# Substitutions in a minibinder against an MPN domain-containing protein

A tryptophan on a loop was the most distinctive residue at the binding site of this target, an MPN domain-containing protein from Chloroflexota. Nearby ran a helix bearing both nonpolar and charged side chains.

Target sequence: MKRIRQSHIEEMIDHAKEHDPNECCGILAGTGEDITHLYRVKNSTPSPFRYVMDPKEQLEVMKNAEEKGLELICFYHSHPHTPAFPSDTDIRMAVESGWVDFGYALVSLEEKGKPTVNFFMIDSEGAVIPEDYAVV

Starting minibinder, 90 residues: GDERLKGLSPKEQMKVIIADRKAQIKEATEVYLELKELYKEAKEKEAKEGDTKESIRIVAFLKQFYDSMKRNLALAIKALKAEKARLAKL

Modelled complex:
Amino acid sequence: MKRIRQSHIEEMIDHAKEHDPNECCGILAGTGEDITHLYRVKNSTPSPFRYVMDPKEQLEVMKNAEEKGLELICFYHSHPHTPAFPSDTDIRMAVESGWVDFGYALVSLEEKGKPTVNFFMIDSEGAVIPEDYAVV
Amino acid sequence: GDERLKGLSPKEQMKVIIADRKAQIKEATEVYLELKELYKEAKEKEAKEGDTKESIRIVAFLKQFYDSMKRNLALAIKALKAEKARLAKL
Repeated sequence: MKRIRQSHIEEMIDHAKEHDPNECCGILAGTGEDITHLYRVKNSTPSPFRYVMDPKEQLEVMKNAEEKGLELICFYHSHPHTPAFPSDTDIRMAVESGWVDFGYALVSLEEKGKPTVNFFMIDSEGAVIPEDYAVV
Repeated sequence: GDERLKGLSPKEQMKVIIADRKAQIKEATEVYLELKELYKEAKEKEAKEGDTKESIRIVAFLKQFYDSMKRNLALAIKALKAEKARLAKL
């Protein structure tokens, strides 16, 4: 079960609000299932319906995480207008990029006064598997 | 939305999209080449110094990131080809 700090949940929500009505994205890192670091990543194709992590910033995050002995645990992105559940586009891009059997966190601002955060794994066949998480 | 597209004809919009795609491909290519070198260096270090739990993790992670960027680059190149073909019909 993934464990994430309350401050990181709040940071993802703040990040989503700052970019509303466009999607934002980032990377969650730590050790094993313990998420201890959050990296905001530039969405290089601003849109309310999709995101593309900036490749140079992805590389910088990878280098920073490696320097600190961290693993990348999960990608996150926001849905300004839809539920906190991977869209068909999200699933297709996960499979096409090869980031499968990997964690995905979705932040929804569909209800602006009640942001929601859900975690999933997307497998190599594109199946979406909900994952429980604990706030620590 | 992309403000640069407001008021542009479909042909003008496609030219902006193509320019952005070319810039995306250039940037992704630079990152891909850097990942290729990092992966090679990690493999060489592991071969010289022996496998550790940490080296195995780093090599596997770099390979996944390198393979992912290679796939994304191929998809971007395919998209550019389609966008150029569409422009030619506008």

Every structure and every shift in binding described here came from computation, and none from experiment. Each design made one substitution in the running best, which at first was the starting minibinder.

## Asparagine in place of Arg57

Arg57, on the binder's second helix, only grazed the target's Leu70. Against the running best, asparagine here was predicted to lose on binding. Asn57 held no lasting contact with the target, though so faint an original contact hardly explained the loss. Arginine stayed.

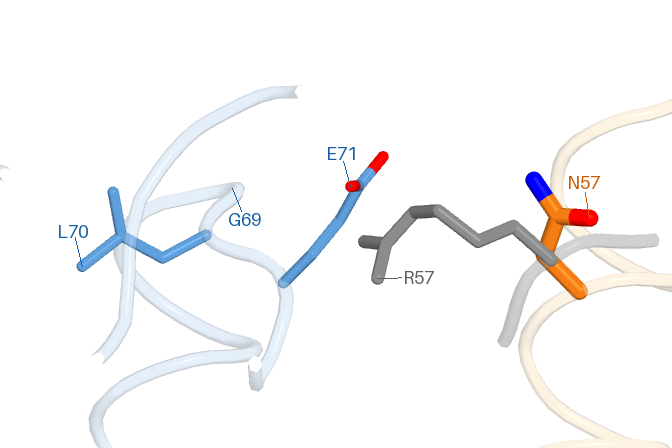
Asparagine (orange) in place of binder Arg57 (gray), with target Gly69, Leu70 and Glu71 in blue. Each close-up shows one of several predicted models, with close polar atoms joined by dashes; the text goes by what most predictions agree on, which may be fewer bonds.

## Tryptophan in place of Glu30

Glu30, on the binder's first helix, formed a salt bridge with the target's Lys56. With tryptophan substituted, predicted affinity decreased. The ring lay against Lys56, and binder Ala28 and Leu35 gained contact with target Pro55 and Met62, respectively. The added packing probably could not repay the lost charge pair, and glutamate was retained.

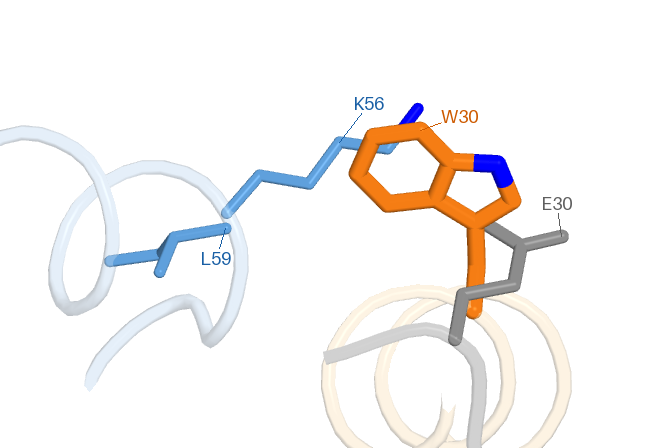
Tryptophan in place of binder Glu30, with target Lys56 and Leu59.

## Leucine in place of Ala28

Ala28, on the binder's first helix, scarcely reached the target's Pro55. With leucine there, the design was predicted to outperform the running best as a binder. Leu28 rested on the proline ring, suggesting that the longer side chain covered nonpolar surface that a methyl group could not. Binder Met69 also met target Gln58, and binder Arg71 hydrogen-bonded to the backbone of target Ser97. Leu28 was carried forward.

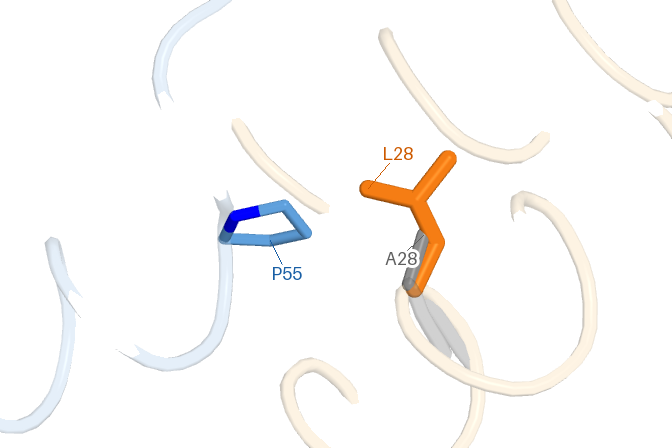
Leucine in place of binder Ala28, with target Pro55.

## Methionine in place of Leu35

Leu35, farther along the binder's first helix, lay against the target's Leu59. Under the change to methionine, computed affinity went down. Met35 reached both Leu59 and Met62 of the target, but binder Met69 lost contact with target Pro55. That loss, or the cost of ordering a more flexible side chain, may have outweighed the extra reach. Leucine remained.

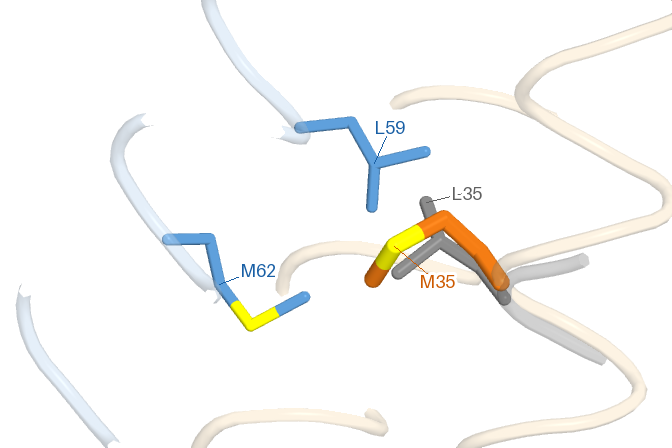
Methionine in place of binder Leu35, with target Leu59 and Met62.

## Methionine in place of Phe61

Phe61, on the binder's second helix, touched the target's Met62 and Leu72. Against the running best, methionine was the predicted winner on binding. Met61 kept the Met62 contact and exchanged Leu72 for target Glu66, while binder Arg71 lost its bond to the target's Ser97 backbone. A flexible chain perhaps fitted this spot better than a rigid ring, although the contacts alone did not show why. This design became the running best.

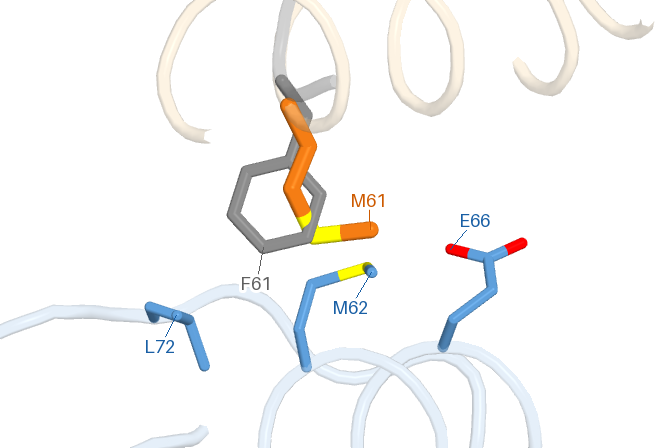
Methionine in place of binder Phe61, with target Met62, Glu66 and Leu72.

## Threonine in place of Glu27

Glu27, on the binder's first helix, leaned on the target's Pro55 and Lys56, close to the like charge of Asp54. After the substitution to threonine, predicted affinity held. Thr27 preserved the packing and removed the charge, so any repulsion had apparently cost little. The running best kept glutamate.

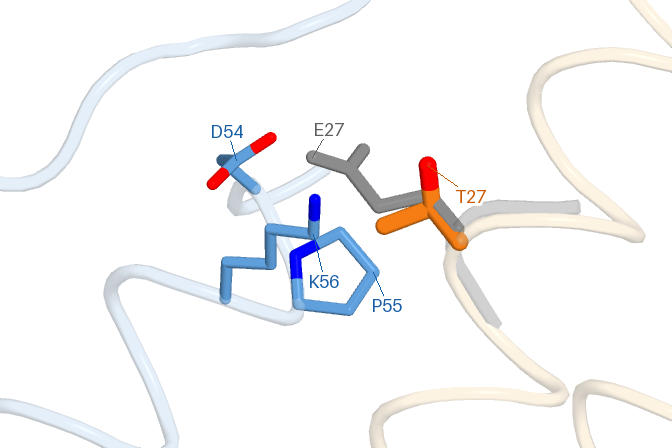
Threonine in place of binder Glu27, with target Asp54, Pro55 and Lys56.

## Isoleucine in place of Phe65

Phe65, on the binder's second helix, sat among the target's Gln58, Met62, Leu72 and Trp99. When isoleucine was tried, the running best was predicted to be the better binder by a wide margin. The variant could not be placed reliably on the target, leaving its contacts unknown. A shorter, branched side chain probably could not span the space between the target's helix and its tryptophan loop. Phenylalanine stayed.

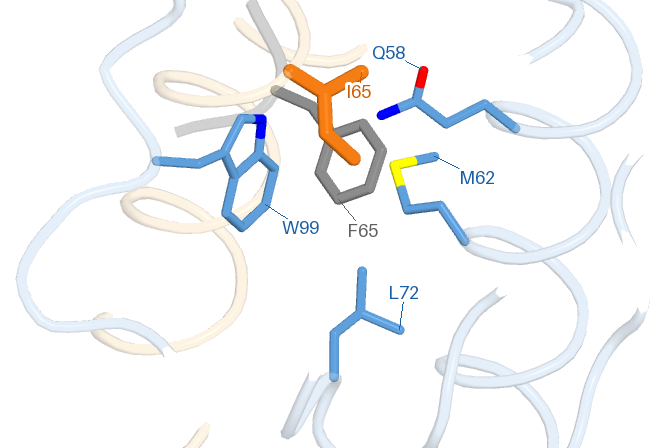
Isoleucine in place of binder Phe65, with target Gln58, Met62, Leu72 and Trp99.

## Methionine in place of Gln64

Gln64, on the binder's second helix, lay against the target's Trp99 and hydrogen-bonded to the backbone of Gly98. With methionine, modelled affinity went down. Met64 still touched Trp99 but lacked the hydrogen bond. A nonpolar side chain may have been a poor neighbor for the loop's polar backbone, and the design was set aside.

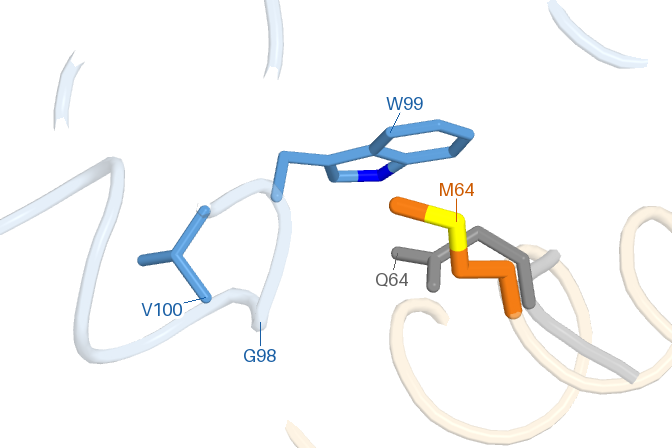
Methionine in place of binder Gln64, with target Gly98, Trp99 and Val100.

## Leucine in place of Gln64

Leucine next replaced the same binder glutamine beside the target's Gly98 and Trp99. Against the running best, it was expected to lose on binding. Leu64 kept the tryptophan contact without bonding to Gly98, and a restored bond from binder Arg71 to the target's Ser97 backbone did not compensate. Lost polarity was again a plausible cause, and glutamine stayed.

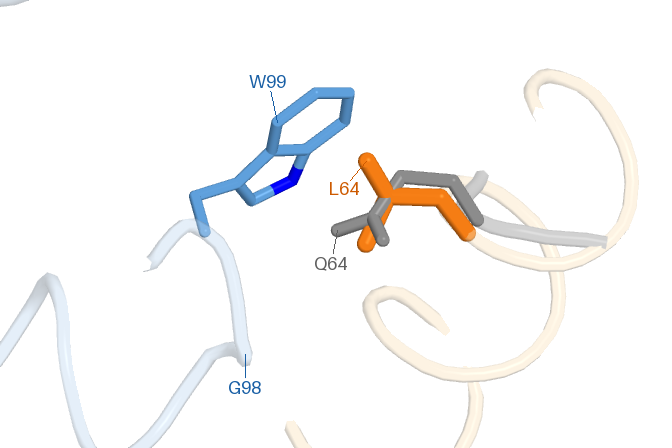
Leucine in place of binder Gln64, with target Gly98 and Trp99.

## Tyrosine in place of Arg57

In the running best, binder Arg57 now formed a salt bridge with the target's Glu66. Following the substitution to tyrosine, computed affinity was about unchanged. Tyr57 lay on target Glu71 and hydrogen-bonded to the backbone of Leu72, while binder Met61 parted from Glu66. The new contacts seemed to offset the old, and tyrosine was not adopted.

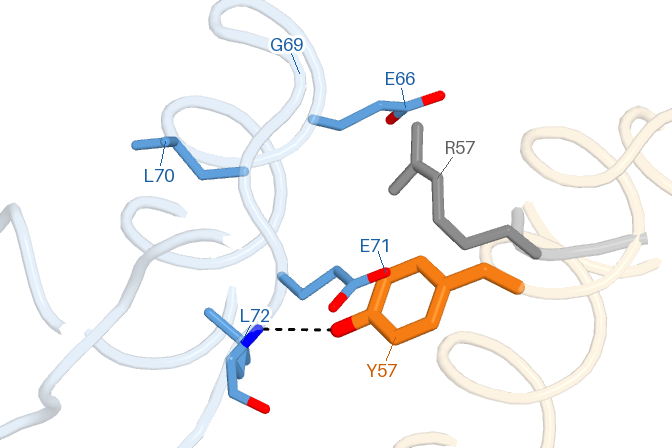
Tyrosine in place of binder Arg57, with target Glu66, Glu71 and Leu72.

## Tryptophan in place of Gln64

This design put tryptophan where binder Gln64 had touched the target's Trp99 and bonded to Gly98. The running best was predicted to remain by far the better binder. Yet Trp64 kept both interactions and also reached target Phe102, so the contacts did not explain the result. The bulky ring may have been hard to accommodate beside the loop. It was not carried forward.

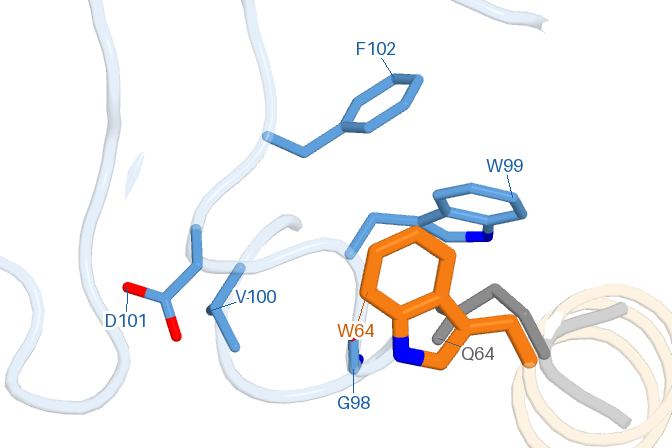
Tryptophan in place of binder Gln64, with target Gly98, Trp99 and Phe102.

## Serine in place of Gly1

Gly1, in the loop at the binder's amino terminus, had no persistent contact with the target. Under the change to serine, predicted affinity held steady. Ser1 merely brushed the target's Asn22, Ser47 and Pro48, and such glancing contacts from a chain end probably contributed little. Glycine remained.

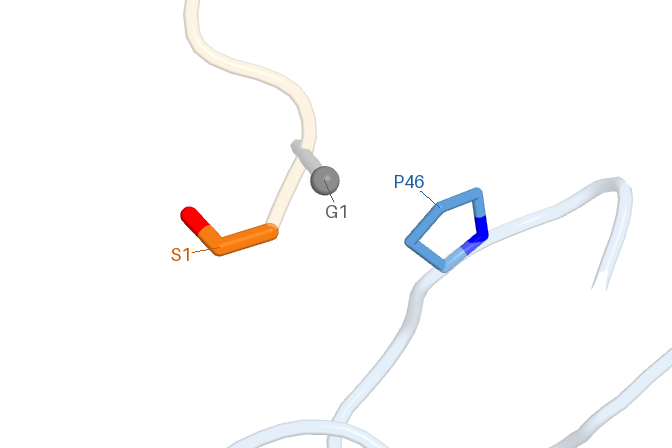
Serine in place of binder Gly1, with target Pro46.

## Alanine in place of Gln64

Alanine cut binder Gln64, the partner of target Gly98 and Trp99, back to a methyl group. Against the running best, it lost heavily on predicted binding. Ala64 still touched Trp99 but made no bond to Gly98. Giving up both polarity and much of the side chain's surface may have cost more than giving up polarity alone. Glutamine was retained.

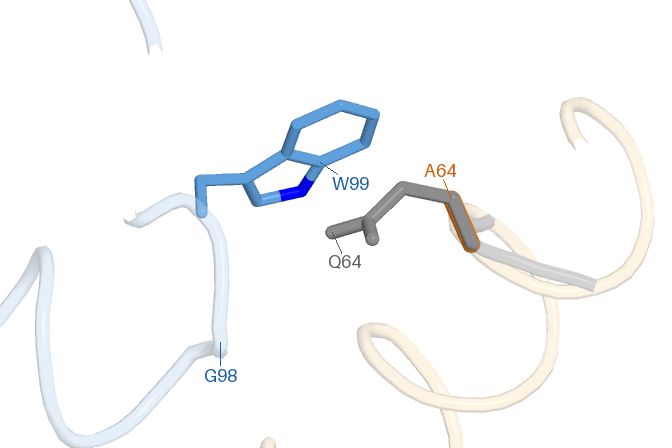
Alanine in place of binder Gln64, with target Gly98 and Trp99.

## Tyrosine in place of Phe65

Tyrosine added a hydroxyl to binder Phe65, the ring lodged among the target's Gln58, Met62, Leu72 and Trp99. As a result, modelled affinity decreased. Tyr65 touched the same residues, so the contacts offered no explanation. One reasonable inference was that the hydroxyl had to shed water without finding a hydrogen-bond partner. Phenylalanine stayed.

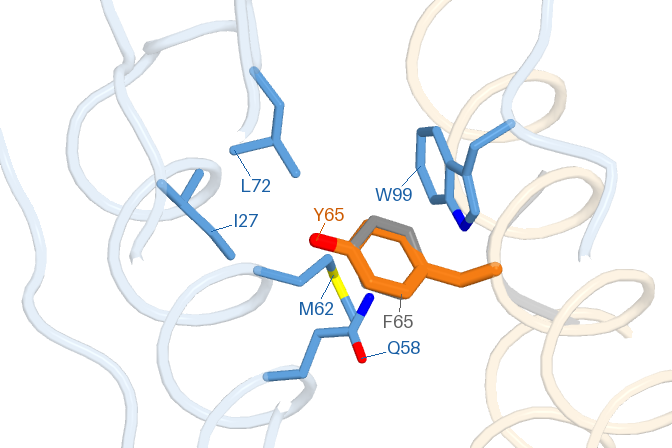
Tyrosine in place of binder Phe65, with target Ile27, Gln58, Met62, Leu72 and Trp99.

## Arginine in place of Leu62

Leu62, on the binder's second helix, rested on the target's Met62. With arginine there, the running best was outperformed in predicted binding. Arg62 kept that packing and added a salt bridge to target Glu66. Its hydrocarbon stem and charged tip probably suited this border between nonpolar and acidic surface.

The surroundings shifted too. Binder Arg57 gave up its own salt bridge with Glu66, settling against target Gly69 and bonding to the backbone of Leu70. Binder Glu54 no longer sat near the like charge of Glu66, and binder Leu35 gained contact with target Met62. Arg62 was carried forward.

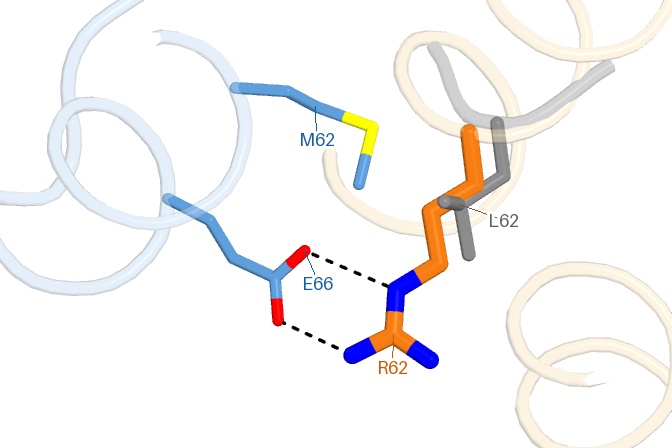
Arginine in place of binder Leu62, with target Met62 and Glu66.

## Glutamate in place of Arg57

Binder Arg57 now touched the target's Gly69 and hydrogen-bonded to the backbones of Glu66 and Leu70. Under the charge reversal to glutamate, computed affinity held steady. Glu57 lost those contacts and lay near the like charge of target Glu71, which left the tie unexplained. The arginine's bonds perhaps mattered less than they appeared to. The running best was unchanged.

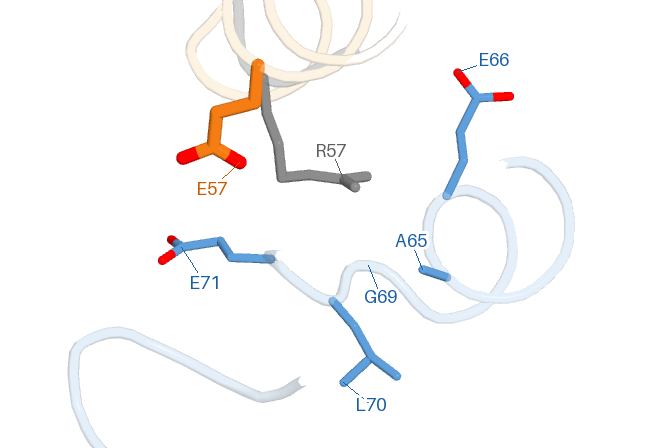
Glutamate in place of binder Arg57, with target Glu66, Gly69, Leu70 and Glu71.

## Threonine in place of Glu27

Threonine was tried again at binder Glu27, which still lay on the target's Pro55 and Lys56 near Asp54. Against the current running best, it was predicted to tie on binding. Thr27 again kept the packing without the charge, supporting the inference that charge mattered little here. Glutamate stayed.

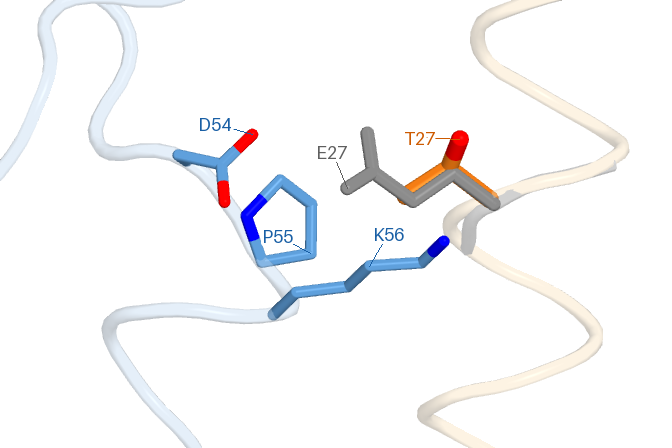
Threonine in place of binder Glu27, with target Asp54, Pro55 and Lys56.

## Serine in place of Gln64

Binder Gln64 still bonded to the target's Gly98 backbone and leaned on Trp99. With serine substituted, predicted affinity held. Ser64 touched Trp99 without the Gly98 bond, and binder Met61 gained contact with target Glu71. That bond therefore seemed dispensable, and a small hydroxyl may have suited the polar loop where nonpolar groups had not. However, only serine was tried with binder Arg62 present, which limited the comparison. Glutamine was kept.

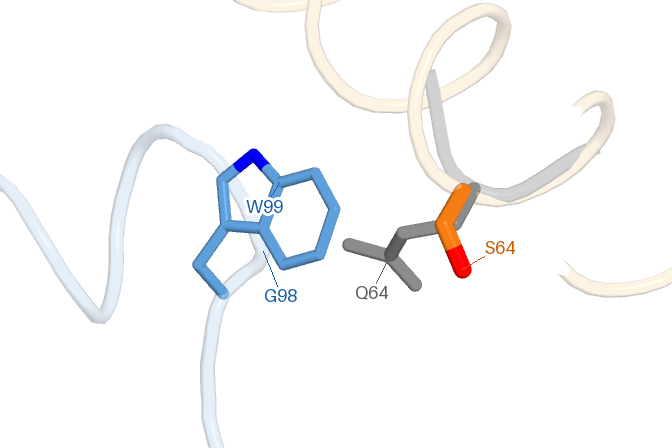
Serine in place of binder Gln64, with target Gly98 and Trp99.

## The overall design and what the target wanted

The best design combined leucine in place of Ala28, methionine in place of Phe61 and arginine in place of Leu62. It was predicted to bind far better than the starting minibinder, and its interface was modelled with confidence.

Final sequence: GDERLKGLSPKEQMKVIIADRKAQIKELTEVYLELKELYKEAKEKEAKEGDTKESIRIVAMRKQFYDSMKRNLALAIKALKAEKARLAKL

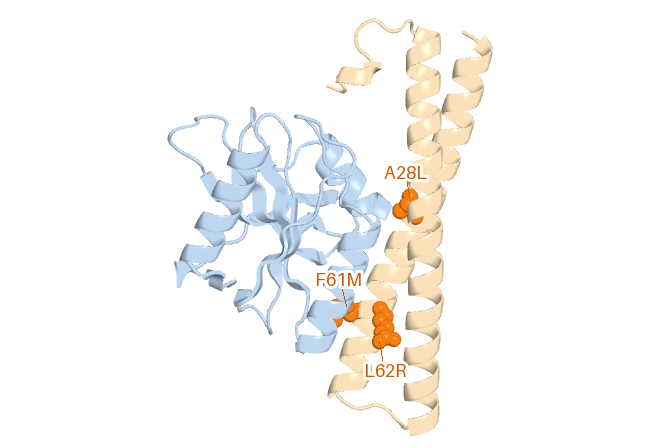
The whole final complex, with the target in pale blue, the binder in pale orange and the side chains that differ from the start as orange spheres.

The predictions favored a nonpolar center bordered by polar and charged side chains. At the center, binder position 65 preferred phenylalanine, set among the target's Gln58, Met62, Leu72 and Trp99. Leucine at binder position 28 covered target Pro55, methionine at 61 lay on target Met62 and Ala65, and leucine at 35 met target Leu59 and Met62.

Around that center, they favored glutamate at binder position 30 opposite target Lys56, arginine at 62 opposite target Glu66, and a neutral polar residue, glutamine or serine, at 64 beside target Trp99. Binder Val31 against target Pro55 and Leu59, Glu34 paired with target Lys63, and Ser68 bonded to target Ser97 and Trp99 also belonged to the interface, though they were never varied. Binder positions 1 and 27 tolerated the substitutions tried, and 57 accepted tyrosine or glutamate, although asparagine fared worse in the starting design.

The choices most strongly disfavored by the predictions were isoleucine at binder position 65 and alanine or tryptophan at 64. Tyrosine at 65, leucine or methionine at 64, methionine at 35 and trading the salt bridge at 30 for a tryptophan ring were also best avoided.